The target is a stress-response A/B barrel domain-containing protein from a eukaryote.

Target sequence: MAIRHVVMFQFVETATATQRQAVRDGLRALKARIPEIKAIQCNHDAGLQPTGNFDFCATVDFESINDYKVYQTHADHQQLIAEAIKPILKARAAVQFELE

Starting nanobody, numbered sequentially along the chain: QVKLQESGGGLVQPGGSLRLSCASSVPEEYVLDMGWYRQAPGKQRELVAGIFMFRLGLYADSVKGRFTISRDDAKNTVFLQMNSLTTEDTAVYYCNAMVGEGPIWPGYWGQGTQVTVSS

Here is the predicted structure of the unmutated complex.
């Protein structure tokens, strides 16, 4: 059962460009460290709406629910969350859905 | 409105211990994770320790073996036990929580509690 995990972040206004970029770089680096990640794409909002959008989105694909659970609890993933994301995170939203 | 209240900071000599606490105004089942961060003068806020609802704590390398994060669900409170303190541990300590009563999970910060380690 293939799964797509989608997560969006709103960052605090005091987050620097360097801090925001570290989130993108850190998430992309997880691909090499967590073999259960089949695909990952993430970037900052493109600025196409004047207000109301989240600042960042990541999509992460897994071949199974079990692979998603391994990712969810993986030490490198949790370290990235605690060290790079949470310090600048205002809000988070997520959904996981089955890929056809 | 969610509020996080830190307490337990103070002045302590090197080698001493302190226990920080963070009380949450929401039921524990809505608090998805909690963490302790610290900020020394002139530095960025950095992770100290984090706890997820279903996992043991995560620690910064500089505090491993000396600090322990724990949770008391009955009191909606998270603790940070700090042992073998050094002057490098001097900072304002902040509690952080992610709260999930709905599909959007806002993060909250406490006002901070000062820890000063000096002889």
């Amino acid at each position: 059962m293939a799964i797509r995990h989608v997560v969006m972040f709103q960052f605090v206004e005091t987050a620097t460009a360097t801090q925001r970029q570290a989130v993108r770089d850190g998430l992309r680096a997880l691909k090499a460290r967590i073999p259960e990640i089949k695909a990952i794409q993430c970037n900052h909002d493109a600025g196409l709406q004047p207000t109301g959008n989240f600042d960042f989105c990541a999509t992460v694909d897994f071949e199974s629910i079990n692979d998603y659970k391994v990712y969810q609890t993986h030490a490198d993933h949790q370290q990235l969350i605690a060290e790079a994301i949470k310090p600048i995170l205002k809000a988070r939203a997520a959904v996981q859905f089955e890929l056809e | 409105q969610v509020k996080l209240q830190e307490s337990g900071g103070g002045l302590v000599q090197p080698g001493g211990s302190l226990r920080l606490s963070c009380a949450s105004s929401v039921p524990e089942e809505y608090v998805l994770d909690m963490g302790w961060y610290r900020q020394a003068p002139g530095k960025q806020r950095e992770l100290v320790a984090g706890i997820f609802m279903f996992r043991l704590g995560l620690y910064a390398d500089s505090v491993k073996g000396r600090f322990t994060i724990s949770r008391d669900d009955a009191k909606n409170t998270v603790f940070l036990q700090m042992n073998s303190l050094t002057t490098e541990d001097t900072a304002v300590y902040y509690c952080n929580a992610m709260v999930g009563e709905g599909p959007i999970w806002p993060g909250y910060w406490g006002q901070g509690t000062q820890v000063t380690v000096s002889s």

Every structure and binding outcome here comes from a prediction model, and none is measured.

## Round 1: D33E, P103Y

After D33E and P103Y, the binder is predicted to bind far more loosely. In the template, our best design so far, D33 in CDR1 forms a salt bridge with target K86, while P103 in CDR3 grazes target R92, A93 and A94. Glutamate keeps the charge but reaches farther, and tyrosine trades a rigid backbone for bulk. The model cannot place this variant reliably, so either could be responsible.

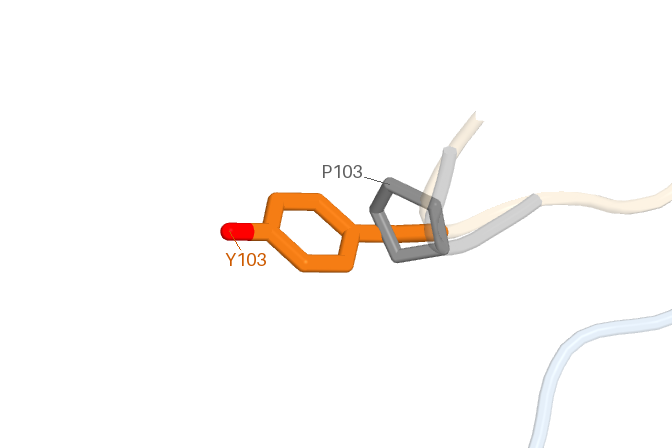
P103Y has no target residue near enough to draw; close-ups show old side chains in gray, new ones in orange and target residues in blue. Throughout, dashed lines are the polar contacts of just the one model drawn; the text counts only contacts that most of the models share.

## Round 2: F52H, G107D

Relative to the template, F52H with G107D makes the predicted interaction much weaker, leaving no dependable binding mode. F52 in CDR2 brushes target Q78, and G107 in CDR3 makes a backbone hydrogen bond with target K90. A charged side chain may fit poorly beside that pairing, though the more polar histidine could also matter.

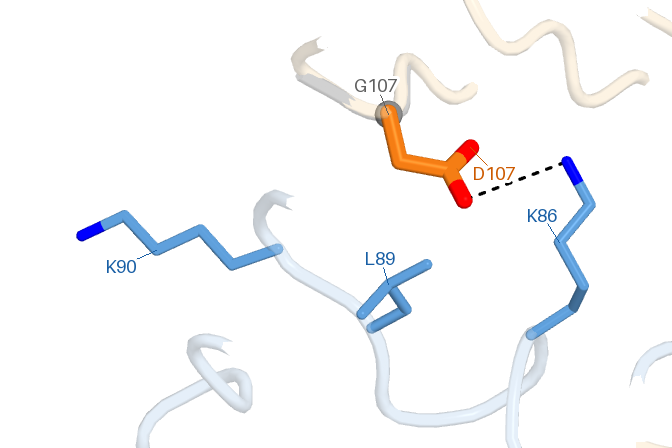
G107D is shown with target K86, L89 and K90.

## Round 3: F54G, W105G

Applied to the template, F54G with W105G is predicted to strongly disfavor binding. The binder's F54 rests against target Q72 and T73, while W105 lies along target R92 and pairs with its backbone. Glycines remove both rings and loosen the loops, which may explain why no clear complex emerges.

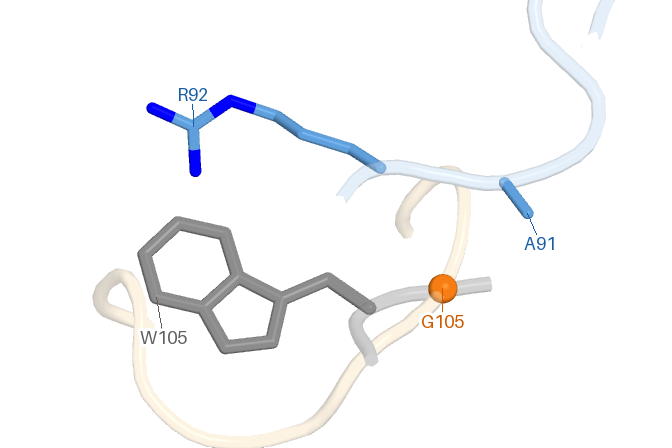
W105G is shown with target A91 and R92.

## Round 4: F52H, L58K

The binder bearing F52H and L58K is expected to stick far worse than the template, and its placement is uncertain. Both original CDR2 residues skim a target helix, F52 at Q78 and L58 at Q78, Q79 and A82. Perhaps this surface prefers nonpolar partners.

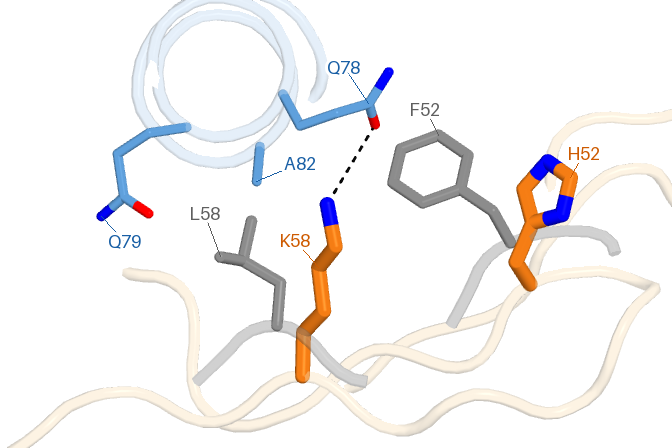
L58K and F52H are shown with target Q78, Q79 and A82.

## Round 5: E28G, W105D, G107S

After E28G, W105D and G107S, the binder is predicted to bind far tighter. D105 keeps the backbone bond to target R92 and adds a salt bridge to its positive side chain. S107 keeps the backbone bond to target K90, hydrogen-bonds to the backbone of target L89, and nestles against both. The binder's M98 also reaches target K86, while position 28 stays off the interface.

The new polar bonds plausibly secure CDR3 along the target's strand, although we cannot divide the credit. All three substitutions enter the template.

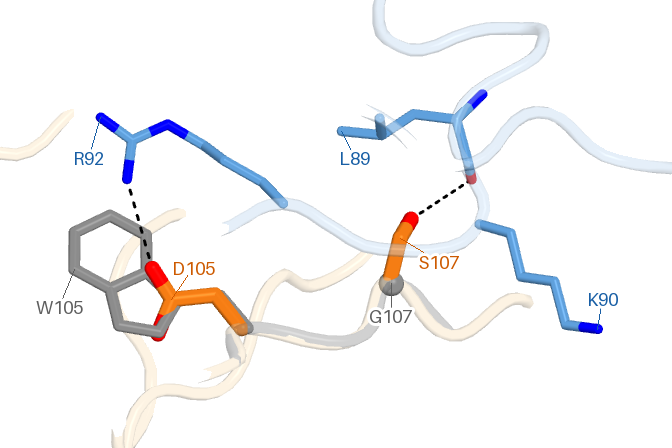
W105D and G107S are shown with target L89, K90 and R92.

## Round 6: F54R, L58V

Relative to the template, F54R with L58V makes the predicted interaction stronger. The binder's R54 gives up the phenylalanine's contacts with target Q72 and T73, but V58 touches target Q78 as well as Q79.

Nearby, binder F52 gains target I81, M53 gains target Q72, and the backbone of Y59 bonds to target Q79, although M98 loses target L89. CDR2 seems to settle better against the helices. Both substitutions carry forward.

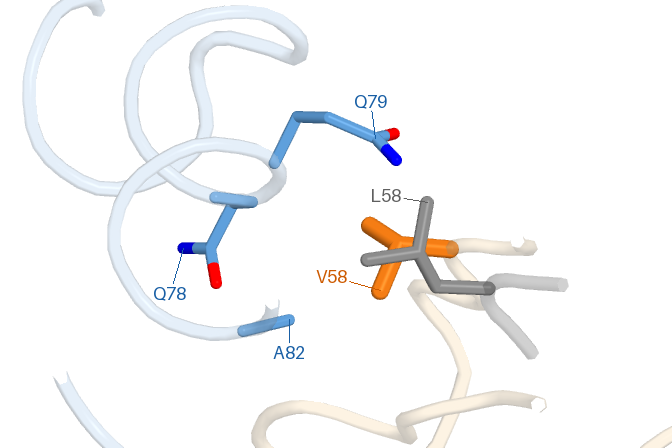
L58V is shown with target Q78, Q79 and A82.

## Round 7: V58A, N96F, S107A

Applied together, V58A, N96F and S107A are predicted to strongly disfavor binding, with no trustworthy complex. Alanine shortens the side chain facing target Q78 and Q79, and removes the hydroxyl beside target L89. Phenylalanine adds bulk where N96 only skirts target K86. Any of these could contribute.

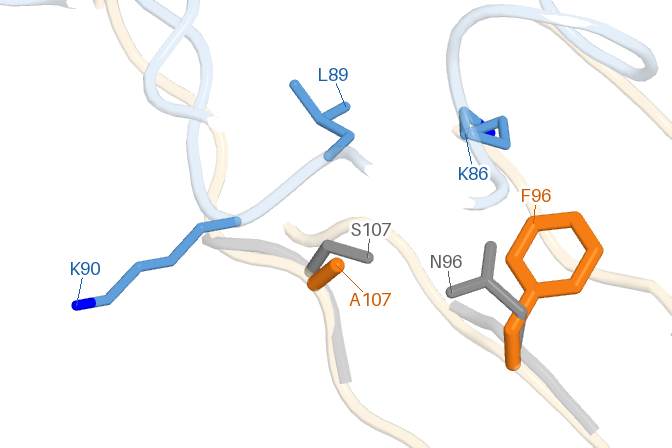
S107A and N96F, overlaid on the template's pose, are shown with target K86, L89 and K90.

## Round 8: E29V, M53L, P103R

The binder bearing E29V, M53L and P103R is expected to stick less well than the template. Position 29 remains off the interface, L53 meets target Q72 and T73 as methionine does, and R103 still only grazes target R92 and A93. The contacts do not explain the decline.

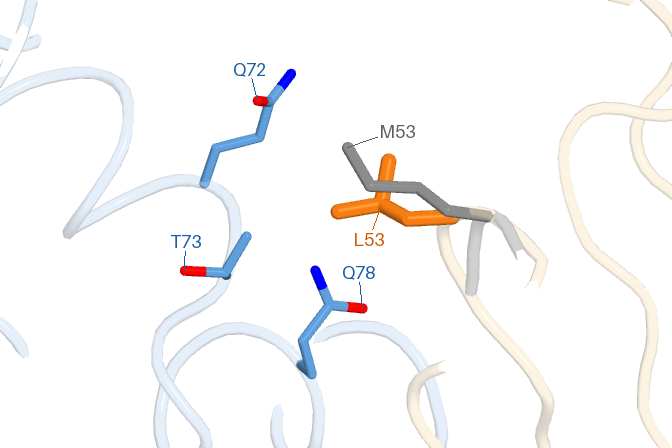
M53L is shown with target Q72, T73 and Q78.

## Round 9: Y59V, I104L, D105G

After Y59V, I104L and D105G, the binder is expected to bind far more loosely, and the model finds no convincing arrangement. In the template, Y59 bonds through its backbone to target Q79, I104 leans on the target's F54, and D105 holds target R92. Glycine cannot make that salt bridge, which is one plausible cause.

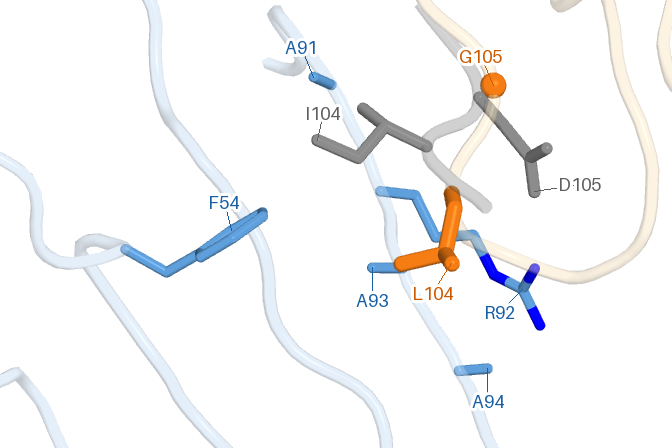
I104L and D105G, overlaid on the template's pose, are shown with target F54, A91, R92, A93 and A94.

## Round 10: L56I, G100P

Relative to the template, L56I with G100P makes the predicted interaction much weaker. I56 keeps leucine's contact with target T73, and position 100 has no lasting contact either way. Yet binder M98 leaves target K86 and R92 for L89, and framework Q44 meets target Q19. Proline restricts the backbone, so it may reshape CDR3.

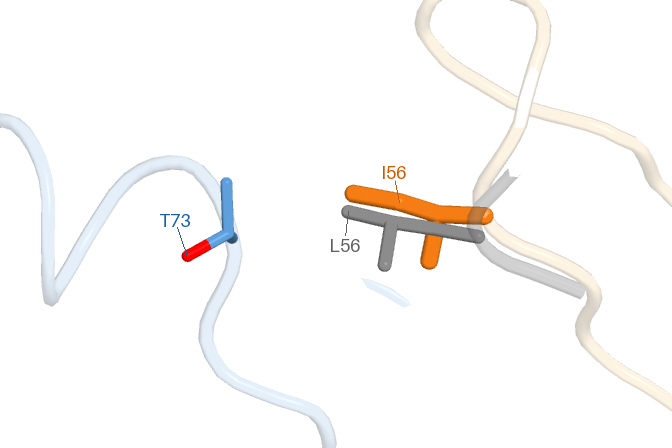
L56I is shown with target T73.

## Round 11: F52N, M98L

Applied to the template, F52N with M98L is predicted to disfavor binding. F52 covers target Q78, I81 and A82, whereas the small, polar asparagine merely brushes Q78. L98 keeps target R92 but loses K86, and binder M53 loses target Q72. A new hydrogen bond from binder N96 to target K86 apparently cannot make up for the lost packing.

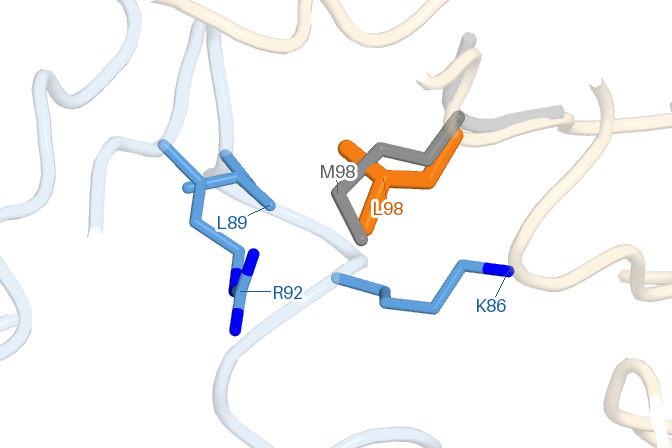
M98L is shown with target K86, L89 and R92.

## Round 12: V58A, Y59K, D105A

The binder bearing V58A, Y59K and D105A is expected to stick far worse than the template. A58 loses target Q78, K59 lacks the backbone bond to target Q79, and binder F52 slips off target I81 and A82. A105 retains only its backbone bond to target R92. The hold appears to loosen at both helix and strand.

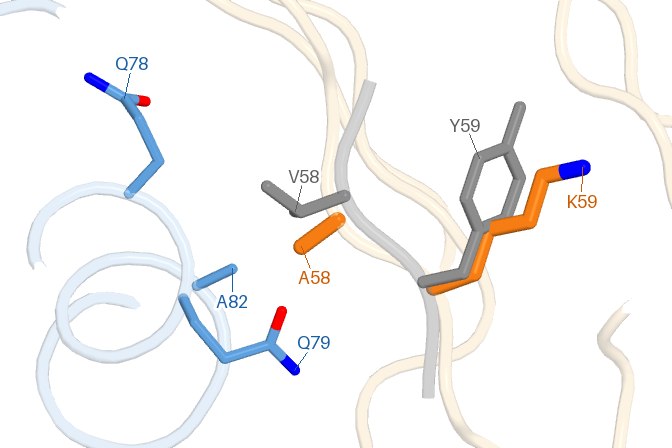
V58A and Y59K are shown with target Q78, Q79 and A82.

## Round 13: V58L, D105Y, P106V

After V58L, D105Y and P106V, the binder is predicted to bind more loosely. Y105 keeps the backbone bond to target R92 without the salt bridge, and position 106 stays marginal to target K90 and A91.

L58 still meets target Q78 and Q79, but binder F52 loses target I81, Y59 loses its bond to target Q79, and M98 trades target K86 for L89. This undoes part of round 6, suggesting that valine seats CDR2 better.

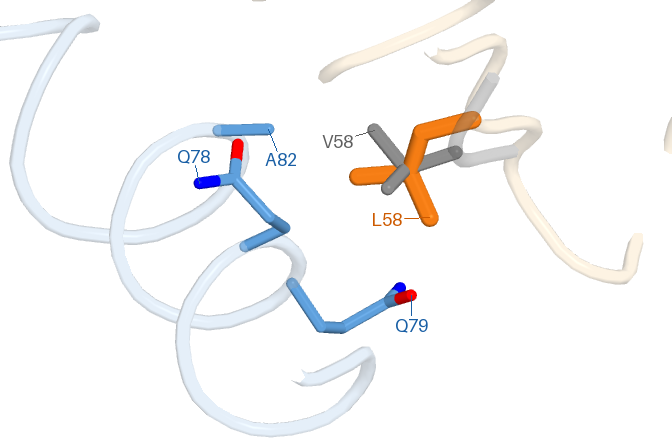
V58L is shown with target Q78, Q79 and A82.

## Round 14: M34A, L56I

Relative to the template, M34A with L56I makes the predicted interaction stronger. Position 34 in CDR1 makes no steady target contact, and I56 still touches target T73. Binder D33 now fits against target K86, while M98 loses that residue and Y59 loses its bond to target Q79.

These shifts do not clearly account for the gain. Since L56I is tolerated here, G100P becomes the likelier cause in round 10. M34A and L56I both join the template.

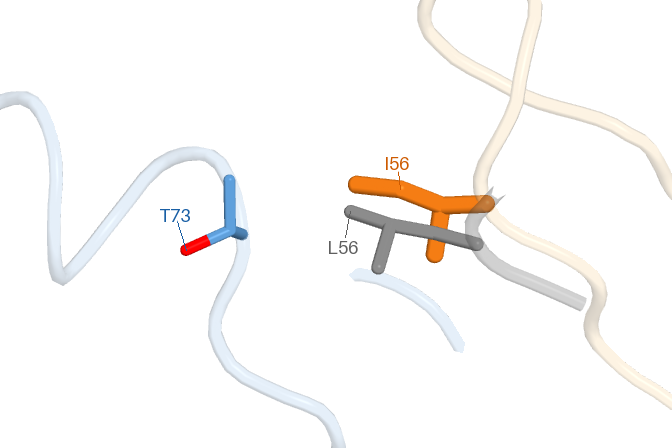
L56I is shown with target T73.

## Round 15: F52D, M98L

Applied to the template, F52D with M98L is predicted to disfavor binding. D52 keeps target Q78 but loses the nonpolar I81 and A82, while L98 still meets target R92. Binder D33 loses its salt bridge to target K86, and M53 leaves target Q72 and T73, although Y59 regains its bond to target Q79. The missing ring is a plausible cause, but M98L is present here, as in round 11.

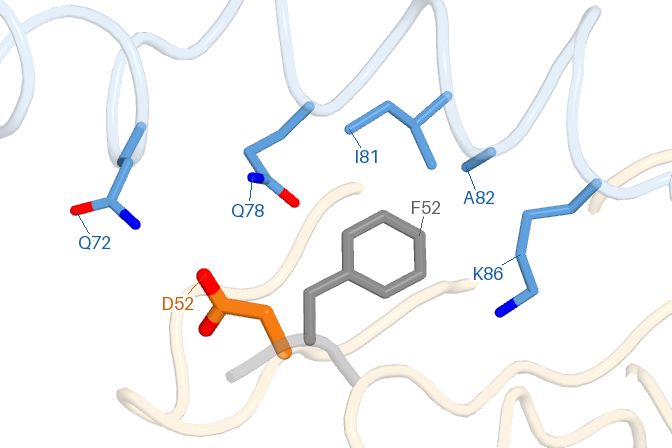
F52D is shown with target Q72, Q78, I81, A82 and K86.

## Round 16: P103R, P106V

The binder bearing P103R and P106V is expected to stick about as well as the template, which we keep. Both positions remain peripheral, 103 near target A93 and 106 near target K90 and A91. Binder D33 gains a salt bridge to target R92 but fits less closely against K86, and M98 replaces S107 in packing against target L89. This tolerance suggests that the other substitutions drive the declines in rounds 8 and 13.

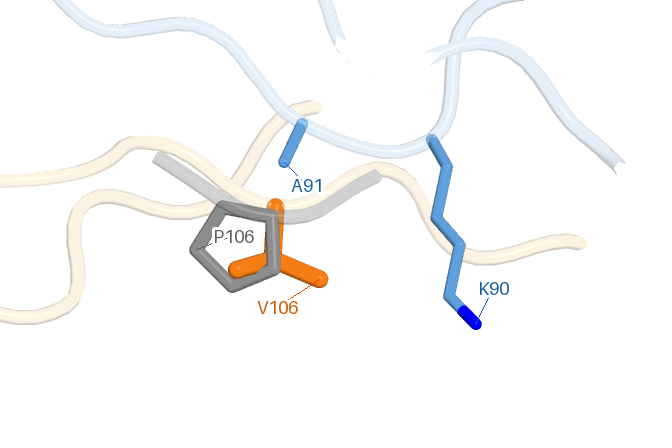
P106V is shown with target K90 and A91.

## Round 17: V31K, F52D, P103R

After V31K, F52D and P103R, the binder is predicted to bind far more loosely, with no reliable placement. V31 has no steady target contact, and P103R is tolerated in round 16. Suspicion falls on losing F52's cover of target Q78, I81 and A82, though lysine beside the binder's D33 could also interfere.

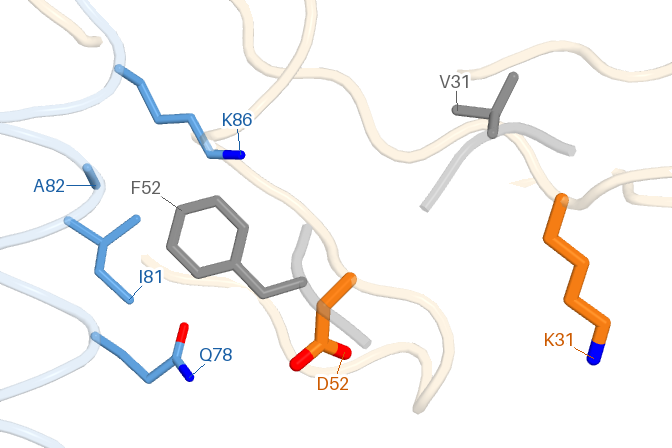
F52D and V31K, overlaid on the template's pose, are shown with target Q78, I81, A82 and K86.

## What this target wants

The best design comes from round 14 and carries E28G, M34A, F54R, L56I, L58V, W105D and G107S. It is predicted to bind far better than the starting nanobody, with a confidently modelled interface.

Final sequence: QVKLQESGGGLVQPGGSLRLSCASSVPGEYVLDAGWYRQAPGKQRELVAGIFMRRIGVYADSVKGRFTISRDDAKNTVFLQMNSLTTEDTAVYYCNAMVGEGPIDPSYWGQGTQVTVSS

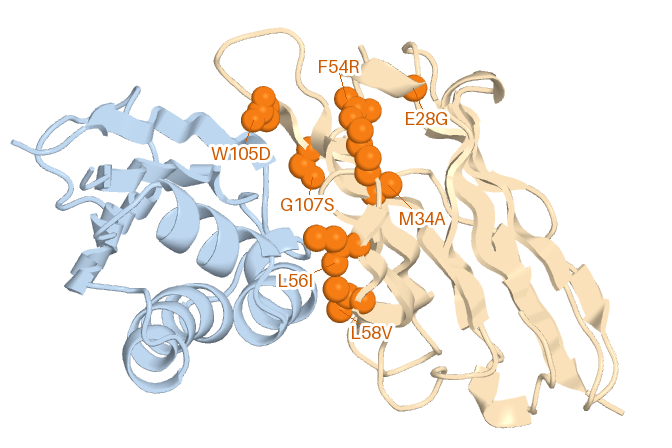
The final complex shows the target in pale blue, the binder in pale orange and the side chains changed from the start as orange spheres.

Along the target's strand, the predictions favor backbone pairing reinforced by short polar side chains: binder D105 bridging to target R92, and S107 bonding with target L89 and K90. Binder D33 supplies a negative charge for target K86.

Against the helices, they favor nonpolar side chains: aromatic F52 over target Q78, I81 and A82, compact V58 at target Q78 and Q79, and M53 and I56 around target T73. Binder M98 and I104 add packing against target R92 and F54. In the framework, Y37 bonds to the backbone of target A82, L47 meets target A82 and E83, and Y37 and W109 flank target P87.

The predictions argue against polar replacements for binder F52, losing the aspartate at 105, alanine at 58 or 107, and proline at 100. Each of these is seen only alongside other substitutions, so the individual preferences remain inferences.